Side-chain requirements of a nanobody interface with BcsD

The target is BcsD, a cellulose biosynthesis protein from Halomonadaceae, and the sequence used may be one domain of it. Its binding site spans helices, strands and loops, mixing hydrophobic side chains with acidic ones. The binder is a 115-residue nanobody, numbered sequentially rather than by an antibody scheme. Nothing here is measured: all structures and binding outcomes are computed predictions.

Target sequence: MTNPNVDTQTYLAYYTQDHCSPQWQRFLTLMFDELLTQADHEGATGFLRHIGSRLAAEWPLGEYDTLEALERSVNDALRQLDWGWVAIRPQDNHLVIQHYAFPIPSTSETSLEQSFQAVSAVLEGVYSTWINEQGGSEKTPLRCVDTNVTLRSLTFHYGR

Starting nanobody: EVQLVESGGGLVQAGESLRLSCAASGSIRVIYEVGWYRQPPGKQREGVAAIKHRGILEYAESVKGRFAISKANAKNTVYLQMNSLRPEDTAVYYCKVKALRPDYWGQGTQVTVSS

Structure prediction before any mutation:
Amino acid sequence: MTNPNVDTQTYLAYYTQDHCSPQWQRFLTLMFDELLTQADHEGATGFLRHIGSRLAAEWPLGEYDTLEALERSVNDALRQLDWGWVAIRPQDNHLVIQHYAFPIPSTSETSLEQSFQAVSAVLEGVYSTWINEQGGSEKTPLRCVDTNVTLRSLTFHYGR
Amino acid sequence: EVQLVESGGGLVQAGESLRLSCAASGSIRVIYEVGWYRQPPGKQREGVAAIKHRGILEYAESVKGRFAISKANAKNTVYLQMNSLRPEDTAVYYCKVKALRPDYWGQGTQVTVSS
Repeated sequence: MTNPNVDTQTYLAYYTQDHCSPQWQRFLTLMFDELLTQADHEGATGFLRHIGSRLAAEWPLGEYDTLEALERSVNDALRQLDWGWVAIRPQDNHLVIQHYAFPIPSTSETSLEQSFQAVSAVLEGVYSTWINEQGGSEKTPLRCVDTNVTLRSLTFHYGR
Repeated sequence: EVQLVESGGGLVQAGESLRLSCAASGSIRVIYEVGWYRQPPGKQREGVAAIKHRGILEYAESVKGRFAISKANAKNTVYLQMNSLRPEDTAVYYCKVKALRPDYWGQGTQVTVSS
């Protein structure tokens, strides 16, 4: 071993690229592209949020007394789906849900950006449903507020 | 609606100890912080001790080494053990819980430390 050091950014990029299977990439890239180009933006994202909510409803977490226990339960579910992991951080007015290493499907840089939009909507539905299971308000917004294409990460806010 | 109820306050002599308790009237889901605040006479409310997300403990500098915050997970109860009490610890003590919904506050319990 002649080069033991790999910087964190290079390691994360390599690692996340290896977790996206060819079947996932090809089929879902085309499906997301078709959905986002054939429907208006609100219609497409609404449909994708609904898919996310149905997926979470088929994978209930149960109720938890602490945020730490909820975070572990979410991560157990994501691990079984091979969908990466989350870190949940409380802030004064909202919760920050940082999702890492989701296998974002892409066949080009353009399809990667579209797939981030699609995955953001799906995960909005997933997290909204799981948090409502804990007794959160259905009217409290959960929204993706940032994506990092290089790190394959997405940031969501719940609250305010 | 869930309410927080403090108990254990009272009048004590300097150097003595008190243990405050805070219990919720029902279930609170997804708690990420529990803590104690106090309001001394004629002063603003200040933080005393907290159990933060992931169990990180924080204490005001004026109470480090004398006060200890703890919780009983099964009972959803938060405690504040106050040792070596001083007259400047005289205040109304409030319990606070942060969760998915807006912060929960107790109504307060008076602690008076005489010299």

Each round edits the current lead, initially the starting nanobody, and is judged against it. Edited positions always belong to the binder.

The first round makes p.Val30Leu in CDR1. Val30 forms backbone hydrogen bonds with target Tyr64 and Asp65 and packs against target Leu67, Leu70 and Gln134. The variant should bind about as well as the current lead, which stays. Leucine keeps the hydrogen bonds and trades target Leu67 for side-chain contact with Tyr64, while contact with target Leu95 passes from binder Tyr32 to Leu100. These exchanges may simply cancel.

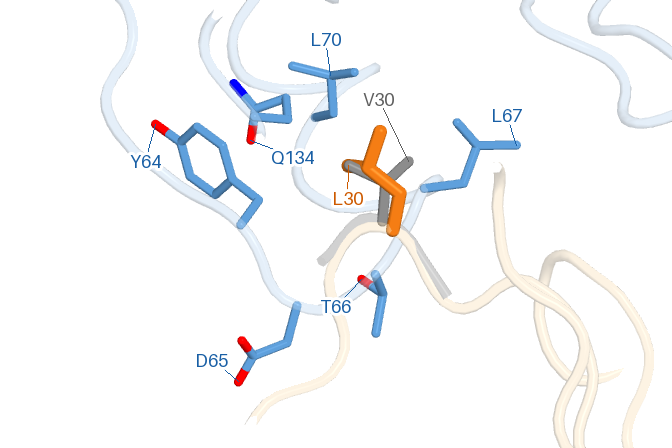
The p.Val30Leu edit beside target Tyr64, Asp65, Leu67, Leu70 and Gln134, with the old side chain gray, the new one orange and the target blue. Dashes in these pictures mark polar contacts in a single prediction; the text counts only contacts that most of the models share.

The next round combines p.Ile28Asn + p.Ile31Leu, both in CDR1. Ile28 only grazes target Asp65, whereas the backbone of Ile31 hydrogen-bonds to those of target Asp65 and Leu67. Affinity probably sinks far below that of the current lead, and the pair is discarded. No reliable bound arrangement emerges. A disturbed loop shape is possible, but neither edit can be singled out.

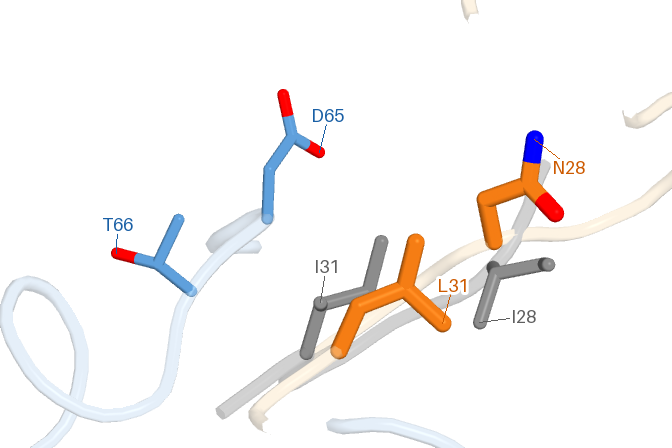
The p.Ile28Asn + p.Ile31Leu edits near target Asp65 and Thr66.

With p.Val30Ile + p.His53Met, the changes extend to CDR2, where His53 lies against target Leu67, Glu68 and Pro90 and hydrogen-bonds to the backbone of target Ile88. Val30 holds its original contacts. Relative to the current lead, the predicted association is essentially unaltered, and neither edit is kept. Ile30 adds packing on target Tyr64, and Met53 loses the hydrogen bond but reaches target Glu71. Both positions seem to accept other nonpolar residues.

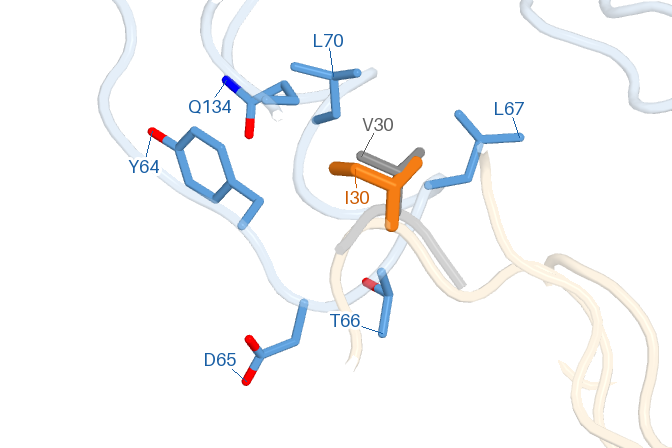
The p.Val30Ile edit among target Tyr64, Asp65, Leu67, Leu70 and Gln134.

Next comes p.Tyr32Asp + p.Arg101His. Tyr32, in CDR1, rests on target Leu67, Pro90 and Leu95, while Arg101, in CDR3, has no stable partner. With these edits the modelled hold on the target tightens, and the variant becomes the current lead. Asp32 gives up Leu95 but forms a salt bridge with target Arg160, and His101 meets target Gly136 and Ser137. Binder Ala99 gains a backbone hydrogen bond to Arg160, although binder Lys98 now sits near that like charge. Making the binder less positive around this arginine may help, but the edits' shares are unresolved.

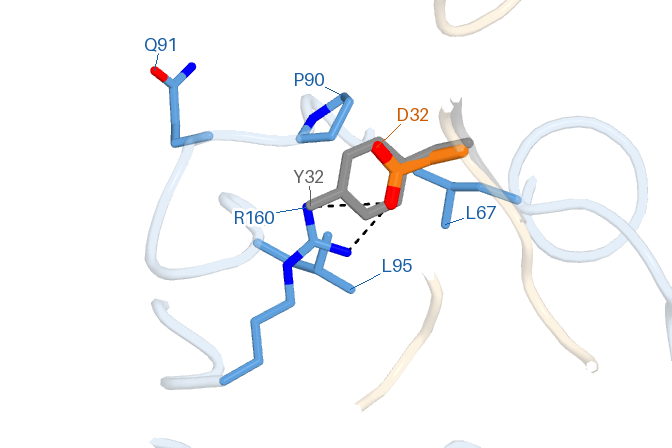
The p.Tyr32Asp edit with target Leu67, Pro90, Leu95 and Arg160.

The edit p.Arg54Asn replaces a CDR2 residue that leans on target Glu68 and forms a salt bridge with target Glu71. The predicted bottom line is much poorer binding, so Arg54 stays. The variant cannot be placed on the target with confidence. Asparagine is short and neutral, and this acidic stretch of helix probably needs a long, positively charged partner.

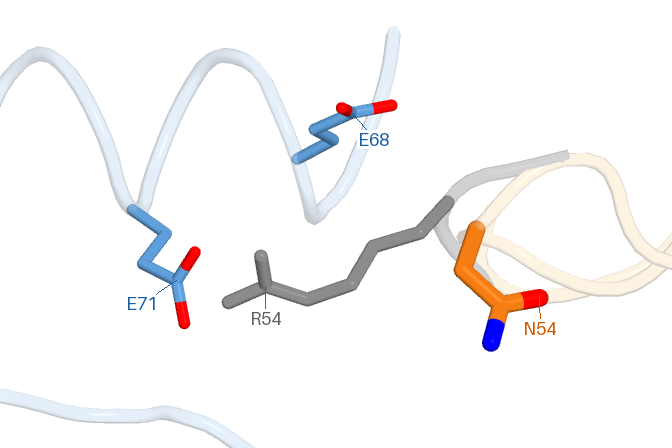
The p.Arg54Asn edit opposite target Glu68 and Glu71.

The following round tests p.Ile31Thr alone, at the residue whose backbone pairs with target Asp65 and Leu67. In predicted binding, the advantage goes to the current lead by a wide margin, and the edit is dropped. No dependable complex appears. Backbone contacts do not explain this, since threonine could make them too. The isoleucine side chain may instead hold CDR1 in the shape that pairing requires.

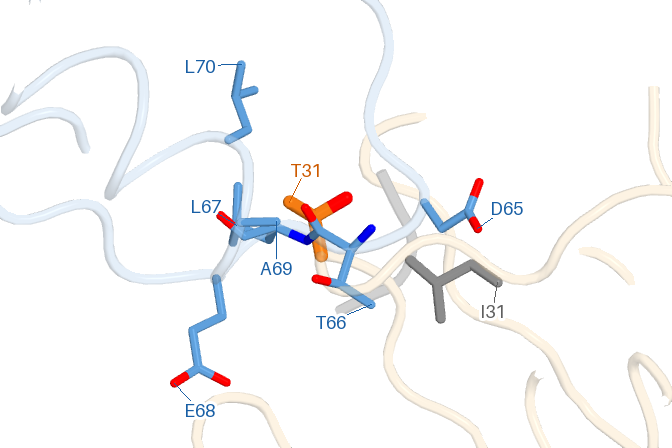
The p.Ile31Thr variant laid onto the earlier design's pose, beside target Asp65 through Leu70.

In CDR3, p.Lys98Tyr changes a residue that hydrogen-bonds to the backbone of target Asp92 and lies near the positive charge of target Arg160. This variant should bind far less tightly than the current lead and is set aside. Its position on the target is uncertain. Any relief of charge repulsion is perhaps outweighed by losing the hydrogen bond or by having to accommodate a rigid ring.

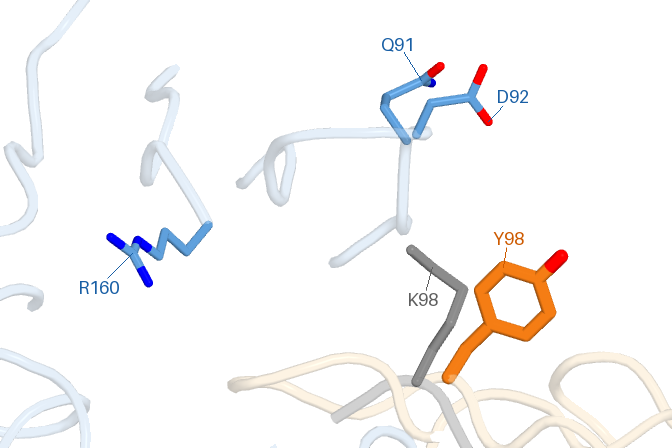
The p.Lys98Tyr edit near target Gln91, Asp92 and Arg160.

The edit p.His53Phe returns to the histidine that contacts target Leu67, Glu68 and Pro90 and bonds to the backbone of target Ile88. Affinity probably rises above that of the current lead, and Phe53 is carried forward. It covers the same residues without the hydrogen bond. A nonpolar ring likely suits the leucine and proline surface better than histidine does, and may fit it more closely than flexible methionine.

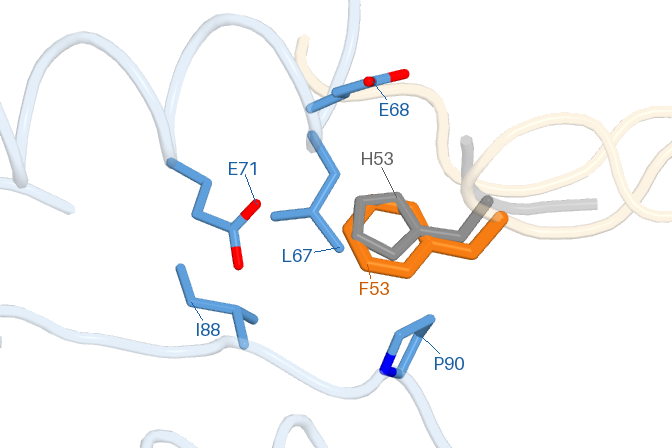
The p.His53Phe edit with target Leu67, Glu68, Ile88 and Pro90.

The pair p.Phe53His + p.His101Phe follows. Phe53 sits on target Leu67, Glu68 and Pro90, and His101 in this lead only brushes target Ser137, Thr140, Tyr158 and Arg160. Relative to the current lead, the edits weaken the predicted association and are not retained. His53 regains its bond to target Ile88, Phe101 packs on Tyr158, and binder Lys98 shifts its hydrogen bond from target Asp92 to Gln91. Losing Phe53 could account for the decline, leaving the effect of Phe101 unclear.

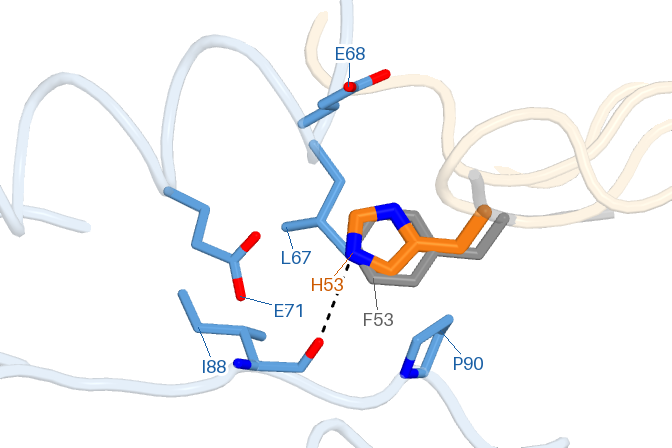
The p.Phe53His edit with target Leu67, Glu68, Ile88 and Pro90.

The edits p.Val30Ala + p.Ile31Thr alter both residues that pair with the target backbone at Tyr64, Asp65 and Leu67, with Val30 also supplying hydrophobic packing. The computed hold on the target loosens greatly, and the current lead stands. No trustworthy binding geometry results. Thr31 alone had a similar effect earlier, so little can be inferred about Ala30.

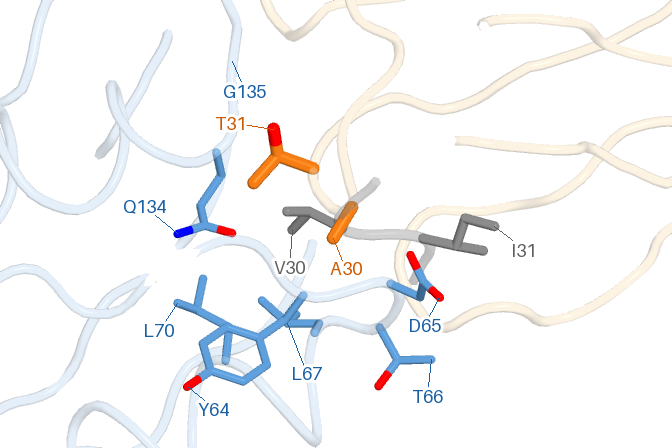
The p.Val30Ala + p.Ile31Thr edits beside target Tyr64, Asp65, Leu67, Leu70 and Gln134.

The edit p.Asp32Tyr restores the starting residue in place of an aspartate that touches target Leu67 and Pro90 and pairs with target Arg160. On balance, predicted binding is unaffected, and Asp32 remains. Tyrosine keeps the packing but loses the salt bridge. Elsewhere, binder Lys98 releases target Asp92, and binder Arg54 gains a backbone hydrogen bond to target Glu68. The salt bridge thus appears dispensable, which suggests, without proving, that replacing Arg101 contributed to the earlier gain.

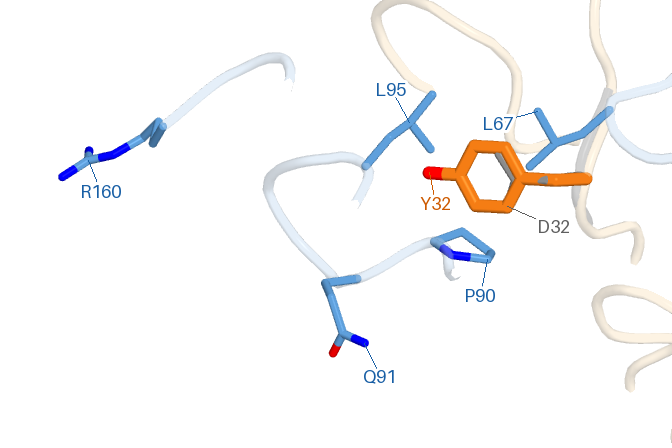
The p.Asp32Tyr edit with target Leu67, Pro90, Leu95 and Arg160.

In p.Arg54Lys + p.Pro102Gly, the first edit replaces the salt-bridge partner of target Glu71, and the second a CDR3 proline with no lasting target contact. Against the current lead, the predicted advantage goes to the variant, and both edits are adopted. Lys54 preserves the salt bridge and packs on target Glu68, while Gly102 just reaches target Arg160. Lysine supplies the charge that asparagine lacked, and glycine may let CDR3 settle more easily, but either could be responsible.

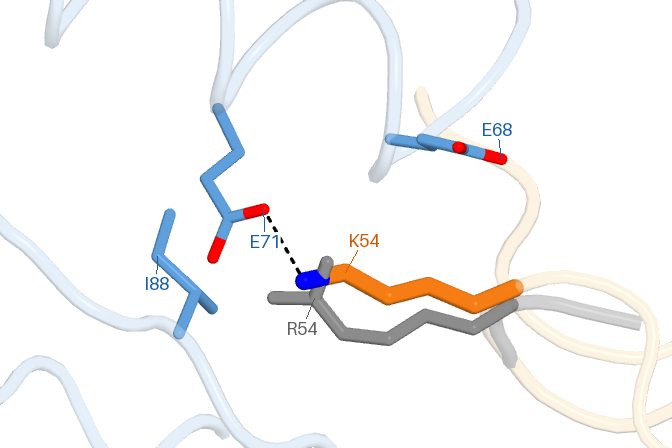
The p.Arg54Lys edit facing target Glu68, Glu71 and Ile88.

The next pair is p.Asp32Glu + p.Leu100Tyr. Asp32 bridges to target Arg160, and Leu100, in CDR3, nestles against target Ile131, Gln134, Gly135, Gly136 and Tyr158. The variant should bind far more weakly than the current lead, which is retained. Glu32 still touches target Leu67 and Pro90 but forms no salt bridge, and Tyr100 keeps only Ile131 and Tyr158. Binder Lys98 and Ala99 also lose their hydrogen bonds to the target. The larger side chains may displace CDR3, though their effects are not separated.

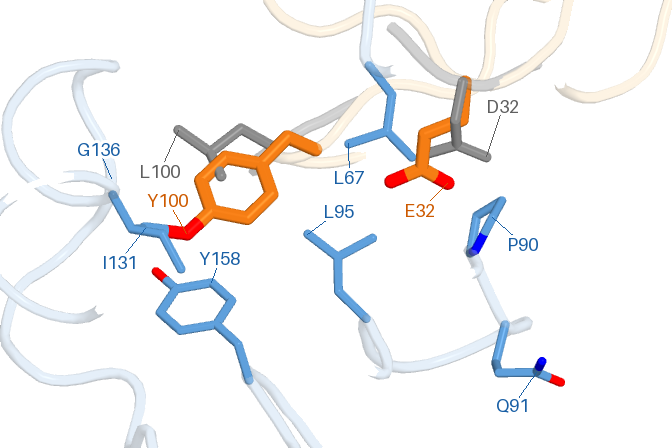
The p.Asp32Glu + p.Leu100Tyr edits with target Leu67, Pro90, Ile131, Gly136 and Tyr158.

The same two residues, the partner of target Arg160 and the leucine beside target Ile131 and Tyr158, change in p.Asp32Phe + p.Leu100Ala. Affinity probably stays level with that of the current lead, and the pair is not adopted. Ala100 makes only faint contact, but Phe32 spreads across target Leu67, Pro90, Leu95 and Arg160, and binder Asp103 takes over the salt bridge to Arg160. These gains may offset the leucine's lost packing and the hydrogen bonds lost by binder Lys98 and His101.

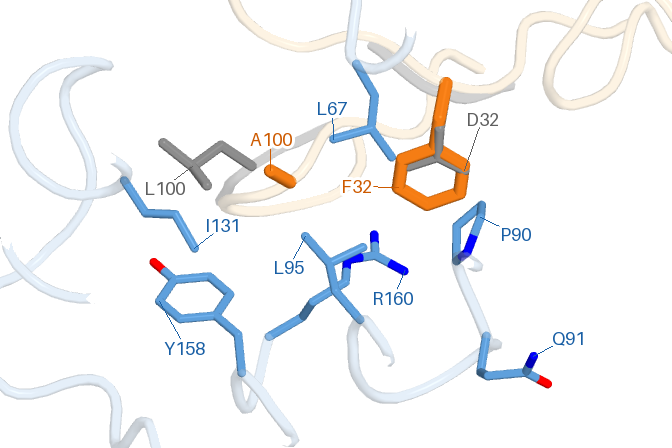
The p.Asp32Phe + p.Leu100Ala edits with target Leu67, Pro90, Leu95, Tyr158 and Arg160.

On its own, p.Val30Ala trims the side chain that meets target Leu67, Leu70 and Gln134. Relative to the current lead, the modelled association hardly changes, and Val30 stays. Alanine retains the backbone hydrogen bonds and packs only on Leu67. Binder Arg29 picks up Gln134, and binder His101 moves its hydrogen bond from target Gly135 to Tyr158. The backbone seems to matter more here than side-chain size, pointing to Thr31 as the problem in the earlier pairing with Ala30.

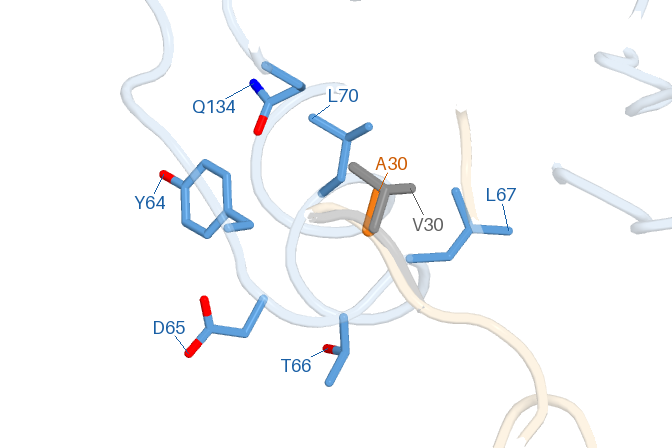
The p.Val30Ala edit among target Tyr64, Asp65, Leu67, Leu70 and Gln134.

The edit p.Ile31Lys puts a charge on the residue whose backbone bonds to target Asp65 and Leu67. With it, the predicted hold on the target loosens sharply, and Ile31 is kept. Despite the acidic target residues nearby, no convincing complex forms. As with threonine, the contacts offer no explanation, but a structural role for isoleucine fits every replacement tried.

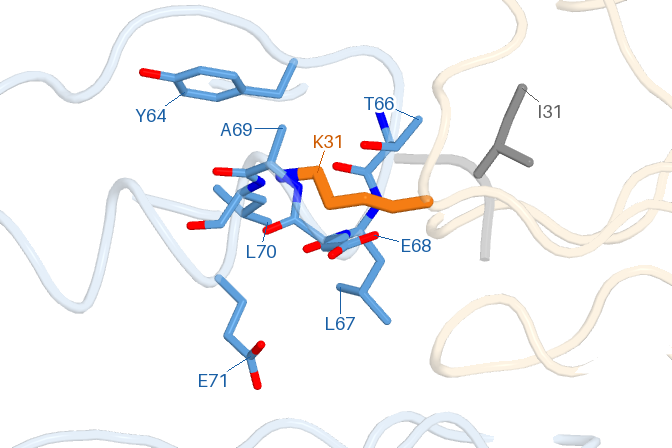
The p.Ile31Lys variant laid onto the earlier design's pose, near target Tyr64, Leu67, Glu68 and Glu71.

The best design overall carries p.Tyr32Asp + p.His53Phe + p.Arg54Lys + p.Arg101His + p.Pro102Gly. It is predicted to bind far better than the starting nanobody, with a confidently modelled interface.

Final nanobody: EVQLVESGGGLVQAGESLRLSCAASGSIRVIDEVGWYRQPPGKQREGVAAIKFKGILEYAESVKGRFAISKANAKNTVYLQMNSLRPEDTAVYYCKVKALHGDYWGQGTQVTVSS

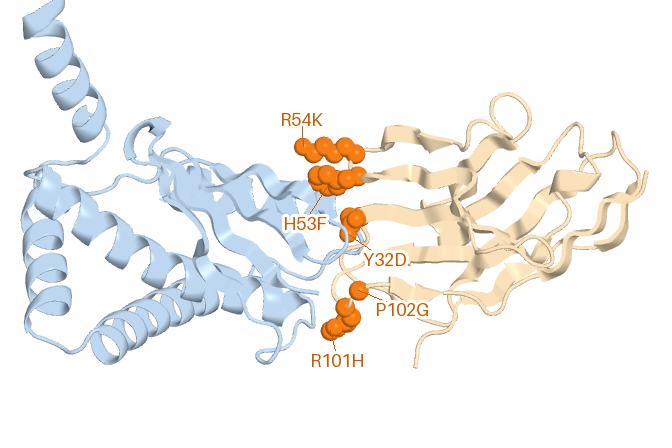
The whole final complex, with the target pale blue, the binder pale orange and the side chains that differ from the start as orange spheres.

For this target, the predictions favor a CDR1 whose backbone pairs with target Tyr64, Asp65 and Leu67, flanked by binder Arg29 against target Glu63 and Asp65. Position 31 is best left as isoleucine, whereas position 30 accepts small or medium aliphatic residues and position 32 accepts aspartate or tyrosine. In CDR2, they favor phenylalanine at 53, over target Leu67 and Pro90, and a long positive side chain at 54, facing target Glu71. In CDR3, they favor Lys98 near target Asp92 and Leu100 against target Ile131 and Tyr158, although alanine at 100 is tolerated alongside Phe32. His101 and Gly102 belong to favored combinations but lack individual evidence. The changes to avoid are threonine or lysine at 31, Asn28 with Leu31, asparagine at 54, tyrosine at 98, and Glu32 with Tyr100.